# A nanobody against a DUF5811 family protein

The target is a DUF5811 family protein from Halobacteriales.

Target sequence: MHGNTPYTGPSEDADLSSEQLRTLQNDVASVTEQTRALLPDEFVVGSELTSRTDGTHGTVSVQPPVGRVISTGVPTDASDEEHSDLAHELAAGAALQVKRAISDVDPTAG

Starting nanobody (VHH), numbered sequentially along the chain: QVQLVESGGGLVQPGRSLRLSCAASGYISGLGVFAWYRQAPGKQRELVASIFLGGVTSYADSVKGRFTISRDNGKNTVYLQMNSLKPEDTAVYYCNVEDGDYWGQGTQVTVSS

The predicted pose of the binder on its target:
């Protein structure tokens, strides 16, 4: 007769499953690729995964050639349409950061 | 015309959190960019964070990872969640809509032990 100590099966939900991680990476990659396609090469597009208490989130960021980094979160349940909308807004926002940076350097803007 | 009302400021200890709100009334056109600025005594006003209609954001380096800007487009309200507050975050915080140079009256945030 063996002592059997059941210790865990459900604790797997405390960490991302391989399936959930793959899905998040795909969502983040989709937004990243679409954003990169909308911008000239001097804009650097990157991404990052962040673990939070309410789940893991992906972030896509754009470093313009001048100006501040602009970013968005990509929720794990976002649709393809939402990914496209985020990419377009990232691109527009990156262009705005360039305009802001140019305006800050030109004191005669007015 | 647009009117902005900030709220949520106060006195807190270092390491604590505050959430600022900015309620907008009036018309805000489709690509409205909301921002939070702050001005400490004796310093120029500086951009803290901005958020676009669809939720794209930008942050000053000094607040990245600690502050989160968000918006509720149904209520025309923008929020600034400020975590891990430091004494150097002490300032009057102003809400701004960039498209029309609209500003609120400001809300005081003081971080002091």
């Amino acid at each position: 007769m063996h002592g059997n100590t059941p210790y865990t099966g459900p604790s797997e939900d405390a960490d991302l499953s391989s399936e959930q991680l793959r899905t998040l990476q795909n969502d983040v990659a989709s937004v990243t690729e679409q954003t990169r396609a909308l911008l000239p090469d001097e804009f650097v597009v990157g991404s990052e995964l962040t673990s939070r208490t309410d789940g893991t989130h992906g972030t896509v960021s754009v470093q313009p050639p001048v100006g501040r980094v602009i970013s968005t979160g990509v929720p794990t349940d976002a649709s393809d349409e939402e990914h496209s909308d985020l990419a377009h807004e990232l691109a527009a926002g990156a262009a705005l950061q360039v305009k802001r940076a140019i305006s800050d350097v030109d004191p005669t803007a007015g | 015309q647009v009117q902005l009302v900030e709220s949520g400021g106060g006195l807190v200890q270092p390491g604590r959190s505050l959430r600022l709100s900015c309620a907008a009334s009036g018309y805000i056109s489709g690509l409205g960019v909301f921002a939070w600025y702050r001005q400490a005594p004796g310093k120029q006003r500086e951009l803290v964070a901005s958020i676009f209609l669809g939720g794209v954001t930008s942050y000053a380096d000094s607040v990245k990872g600690r502050f989160t800007i968000s918006r509720d487009n149904g209520k025309n309200t923008v929020y600034l969640q400020m975590n891990s507050l430091k004494p150097e975050d002490t300032a009057v915080y102003y809400c701004n809509v960039e498209d029309g140079d609209y500003w609120g009256q400001g809300t005081q945030v003081t971080v002091s032990s």

All structures here are predictions, and the binding outcomes are computed from them, not measured.

## The CDR2 loop

The first mutant combines F52Y and S58Y in CDR2 of the binder. The starting design serves as the template, the best design so far, but cannot be placed reliably on the target, so Phe52 and Ser58 have no assignable partners. Swap in the two tyrosines and predicted binding ends up weaker. The mutant's placement is just as uncertain, so contacts cannot explain the result, and neither mutation is kept.

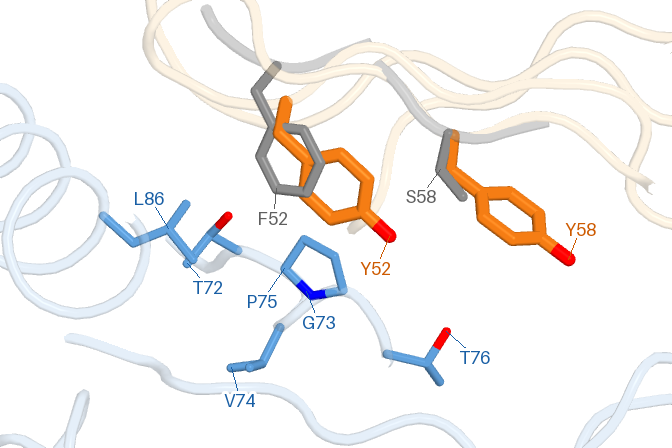
F52Y and S58Y near target Thr72, Val74, Pro75 and Leu86, with the old binder laid onto the new pose, old side chains in gray, new ones in orange and target residues in blue. Throughout, dashed lines are the polar contacts of just the one model drawn; the description keeps to bonds found in a majority of the models.

G54R puts a long, positive side chain on a CDR2 glycine that likewise has no defined contacts. The computed binding call is a large improvement on the template. Arg54 lies against target Asp85 and Glu89, forming a salt bridge with the first and a backbone hydrogen bond with the second. Matching this acidic stretch of helix probably gives the loop a definite place to dock. This mutant becomes the template.

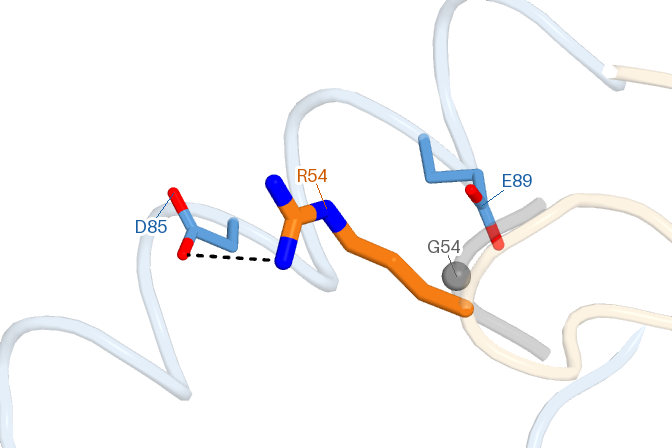
G54R with target Asp85 and Glu89.

## CDR2 and the neighbouring strands

The next mutant pairs A35Y in CDR1 with G55A in CDR2. Binder Ala35 only grazes target Arg100, while the Gly55 backbone hydrogen-bonds to target Glu89. With both mutations present, the binder's hold is predicted to loosen greatly. Tyr35 packs against Arg100 and hydrogen-bonds to it, and binder Leu53 gains contact with Glu89, but Ala55 loses the backbone bond and merely brushes target Ser71 and Thr72. Binder Leu47 and Ser50 lose their contacts with Arg100, and Arg54 its packing against Asp85. Added bulk at either site may shift the binder, and both mutations are dropped.

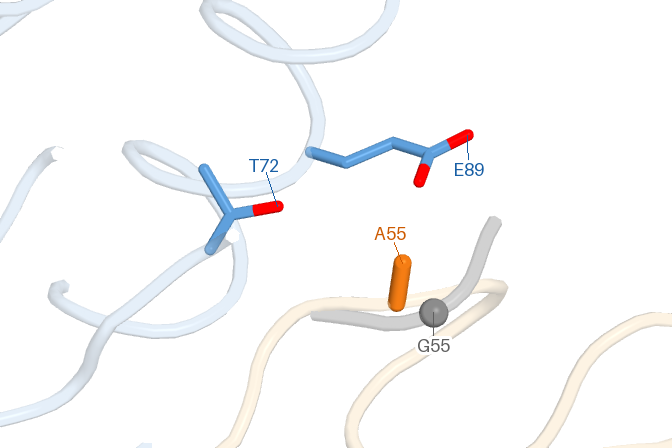
G55A with target Thr72 and Glu89.

V56A shortens a CDR2 residue that rests on target Ile70, Thr72, Glu89 and Leu90 and hydrogen-bonds to Glu89 through its backbone. Carrying V56A, the binder forms a modelled interaction stronger than the template's. Ala56 gives up Thr72 and Leu90 but keeps the rest, and binder Leu47 gains packing against target Arg68. The smaller side chain may let the loop sit more easily between the target's strand and helix. V56A joins G54R in the template.

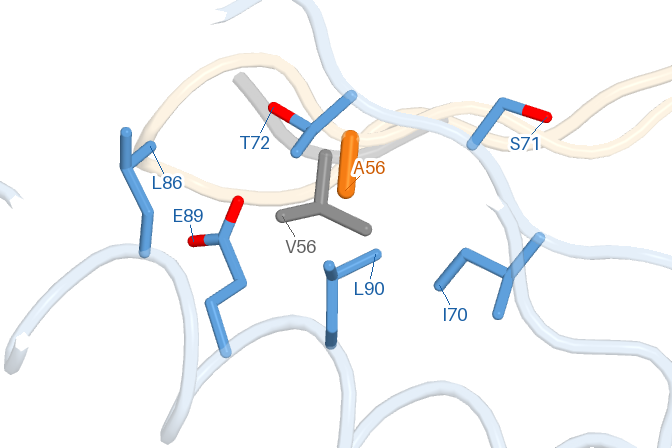
V56A among target Ile70, Thr72, Glu89 and Leu90.

## Around target Arg100

S50W places a large indole ring in CDR2, where Ser50 hydrogen-bonds to target Arg100. Benchmarked against the template, the mutant ranks far lower for predicted binding. Trp50 reaches target Leu96 and Gln97, but the serine's bond is gone, and framework Leu47 loses its backbone bond to Arg68 and its packing against Arg68 and Arg100. The ring probably wedges this part of the interface apart, so Ser50 stays.

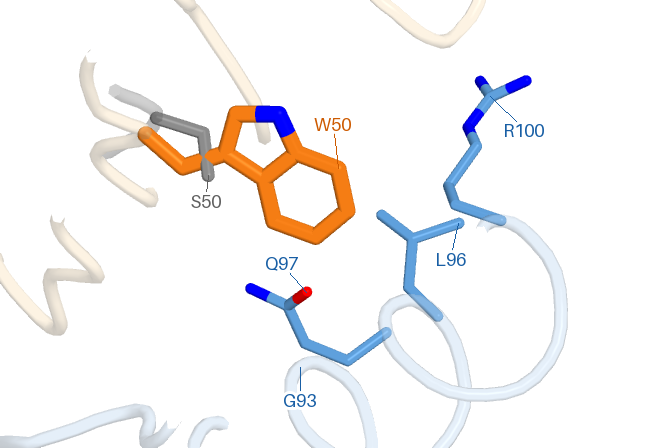
S50W with target Gly93, Leu96, Gln97 and Arg100.

S58Q lengthens a CDR2 residue that hydrogen-bonds to the backbone of target Val69. The mutation leaves the nanobody a much weaker binder in the prediction. Gln58 bonds to target Gln97 instead, while binder Leu47 loses its bond to Arg68, and both Leu47 and Ser50 lose their contacts with Arg100. Accommodating the longer amide seems to cost more than its new bond repays. The template is unchanged.

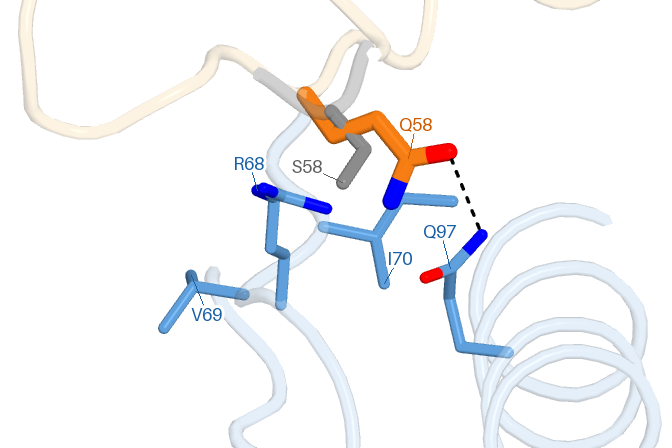
S58Q with target Arg68, Val69, Ile70 and Gln97.

In CDR3, E98P replaces a glutamate that leans on target Leu96 and forms a salt bridge with Arg100. Swap in proline and the nanobody ends up a weaker predicted binder. Pro98 hardly reaches Arg100, and binder Leu47 no longer packs against Arg68. Loss of the charge pair is the simplest explanation, though proline may also reshape the loop. Glu98 is retained.

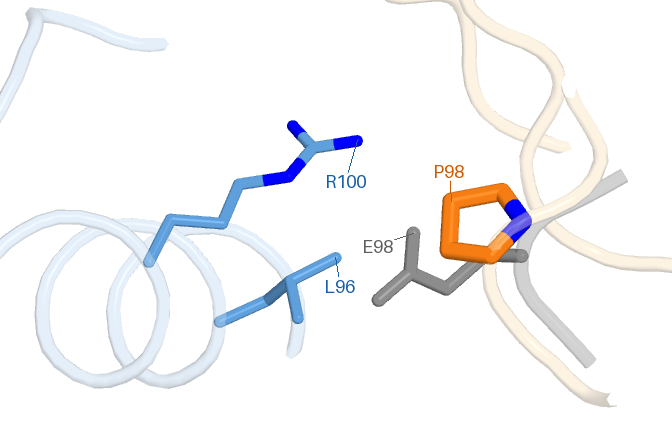
E98P with target Leu96 and Arg100.

## The helix face at target Gly93

V33M in CDR1 comes together with F52D in CDR2. Binder Val33 lightly touches target Leu96 and Arg100, whereas Phe52 lies across Ile70, Glu89, Gly93 and Leu96. The computed call for this pair is greatly weakened binding relative to the template. No reliable binding arrangement emerges. Aspartate would put a negative charge on a largely nonpolar patch beside Glu89, a plausible penalty, although the methionine's share is unknown. Neither is kept.

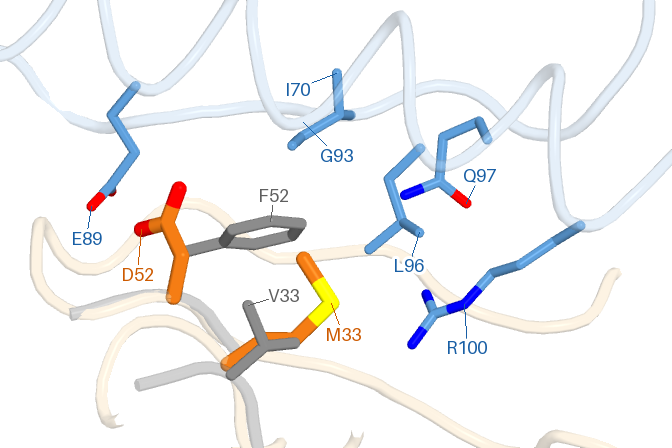
V33M and F52D laid onto the template's pose, near target Ile70, Glu89, Leu96 and Arg100.

V33L and F52Y make more conservative changes at the same sites, enlarging the peripheral valine and adding a hydroxyl to the ring that covers Gly93. Provided both are present, the binder's hold is expected to loosen sharply. Leu33 touches as lightly as valine does. Tyr52 keeps target Ile70, Glu89 and Gly93 but loses Leu96, and binder Leu47 comes away from Arg100. The hydroxyl may displace the ring, but the leucine could also contribute. The template stands.

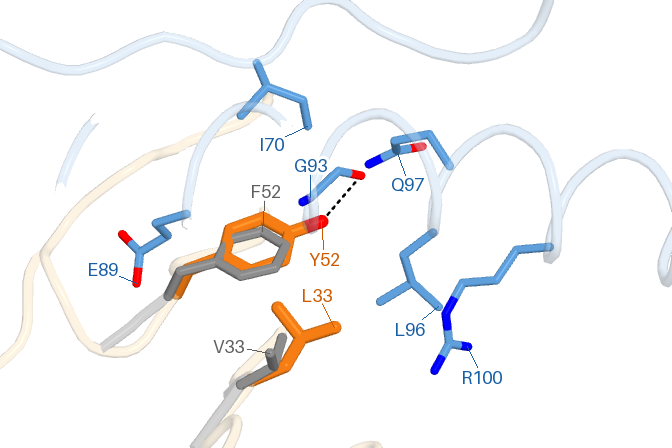
V33L and F52Y with target Ile70, Glu89, Gly93 and Leu96.

F52P alone exchanges the aromatic ring spanning target Ile70 and Leu96 for a small ring tied to the backbone. Carrying it, the binder forms a far weaker predicted interaction than the template does. The mutant has no dependable position on the target. Proline probably leaves the patch uncovered and may also distort CDR2, and it is discarded.

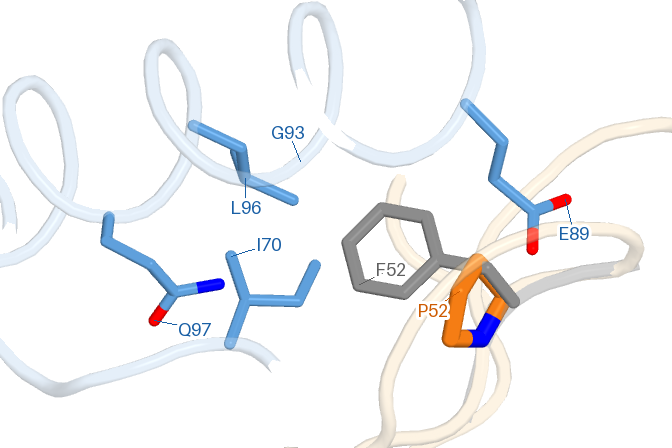
F52P laid onto the template's pose, near target Ile70, Gly93 and Leu96.

F52H and E98I alter two binder residues that both touch target Leu96, the latter also pairing with Arg100. Set against the template, this mutant ranks far lower for computed binding. Its docking is unresolved. A smaller, more polar ring and the removal of a salt bridge could each be responsible, and neither mutation is carried forward.

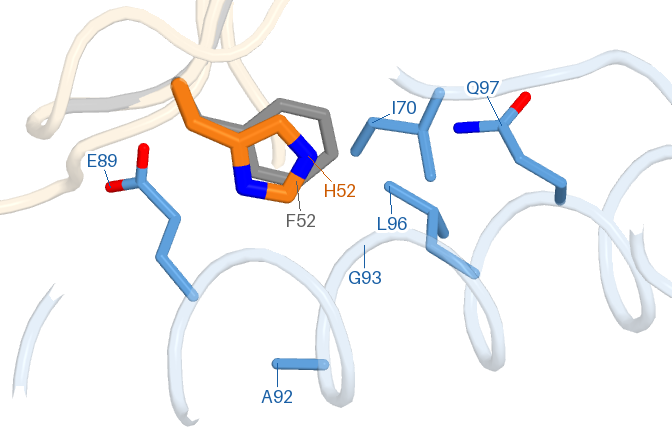
F52H laid onto the template's pose, near target Ile70, Ala92, Gly93 and Leu96.

F52N substitutes a short amide for the phenyl ring lying over target Gly93. It leaves the nanobody a much poorer predicted binder, with no trustworthy placement. Since asparagine is neutral and lacks proline's backbone constraint, loss of the large nonpolar surface looks like reason enough. The template keeps Phe52.

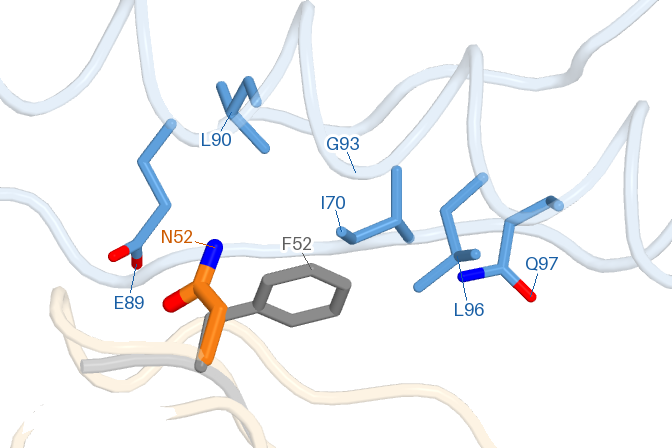
F52N laid onto the template's pose, near target Ile70, Glu89, Gly93 and Leu96.

## Between the target's strand and helix

A56R introduces a long cation where binder Ala56 sits against target Ile70 and Glu89, its backbone bonded to the glutamate. Swap in arginine and modelled binding ends up far weaker. The complex becomes too uncertain to assign contacts. Despite the nearby acid, space appears to matter more than charge here, which agrees with alanine outperforming valine. Ala56 stays.

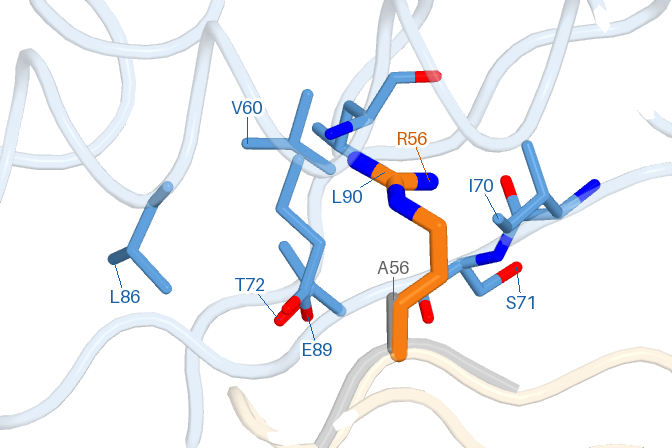
A56R laid onto the template's pose, among target Ile70, Thr72, Leu86, Glu89 and Leu90.

L53R and S58D change CDR2 at two points. Binder Leu53 hydrogen-bonds through its backbone to target Glu89, and Ser58 bonds to the backbone of Val69. The predicted binding call is an improvement on the template. Arg53 keeps the backbone bond, while Asp58 trades Val69 for packing and a hydrogen bond with target Gln97 and a salt bridge with Arg100. Glutamine also reaches Gln97 from this position, so aspartate's charge and shorter length may make the difference. Arg53 could also help near the acidic helix, and neither mutation is tested alone. Both enter the template.

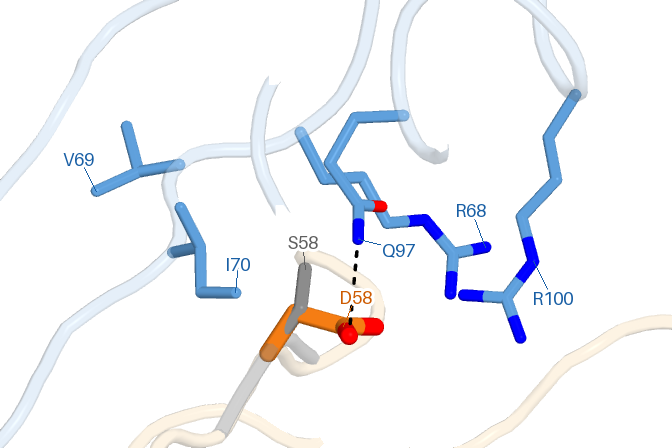
S58D with target Val69, Gln97 and Arg100.

R53M and D58G remove both charges, at the binder residue whose backbone meets target Glu89 and the one that engages Gln97 and Arg100. With these in place, the binder's hold is predicted to slacken greatly. No clear binding geometry remains. Glycine cannot make the aspartate's side-chain contacts and may make the strand too flexible, though methionine may share the blame. Arg53 and Asp58 are retained.

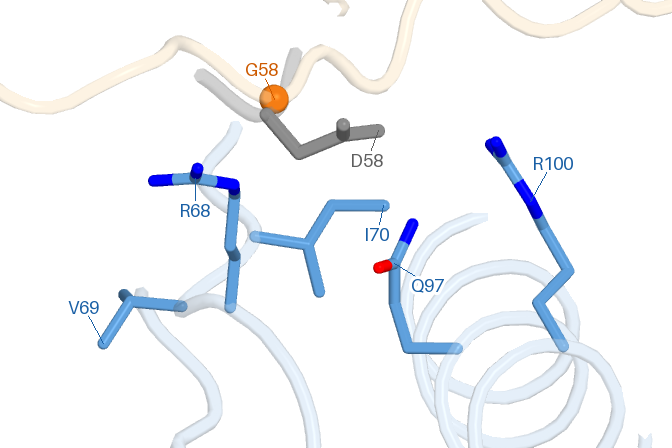
D58G laid onto the template's pose, near target Val69, Gln97 and Arg100.

F52I puts a branched aliphatic group in place of the ring that contacts target Ile70, Glu89, Gly93 and Leu96. Carrying isoleucine, the binder forms a computed interaction far weaker than the template's, and it cannot be positioned with confidence. Hydrophobicity alone is apparently insufficient: a flat ring probably fits the surface left open by Gly93 better than a branched chain does. The mutation is dropped.

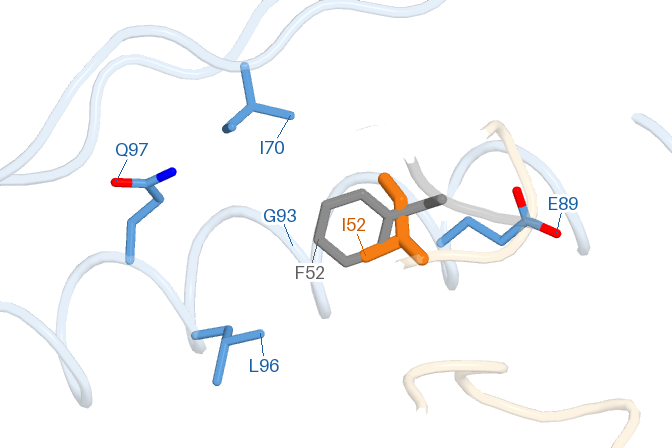
F52I with target Ile70, Glu89, Gly93 and Leu96.

## The interface as a whole

The best design carries L53R, G54R, V56A and S58D. Its predicted binding is far better than that of the starting nanobody, and its interface is modelled with confidence.

Final sequence: QVQLVESGGGLVQPGRSLRLSCAASGYISGLGVFAWYRQAPGKQRELVASIFRRGATDYADSVKGRFTISRDNGKNTVYLQMNSLKPEDTAVYYCNVEDGDYWGQGTQVTVSS

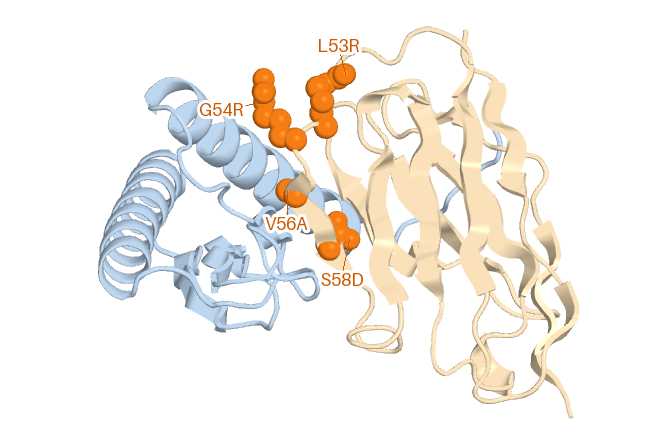
The whole final complex, with the target in pale blue, the binder in pale orange and side chains that differ from the start as orange spheres.

The predictions favor a binder whose CDR2 matches a target helix that is acidic at one end, nonpolar in the middle and basic at the other. At the acidic end, binder Arg54 pairs with Asp85, and the backbone of residues 53 to 56 hydrogen-bonds to Glu89, with Gly55 retained and a small side chain preferred at 56. In the middle, binder Phe52 covers Gly93 between Ile70 and Leu96. At the basic end, target Arg100 is met by a small hydrogen-bonding residue, Ser50, by the acids Asp58 and Glu98, and by framework Leu47. Binder Thr57 pairs backbones with target Ser71, and framework Arg45 and Trp103 rest on target Pro107 and Thr108, though no mutant tests these contacts.

The predictions disfavor replacing Phe52, placing bulky residues at 50 or 56, glutamine at 58, and proline in place of the acid at 98. Above all, they favor complementary charges and a close fit over larger side chains that gain a contact while displacing their neighbours.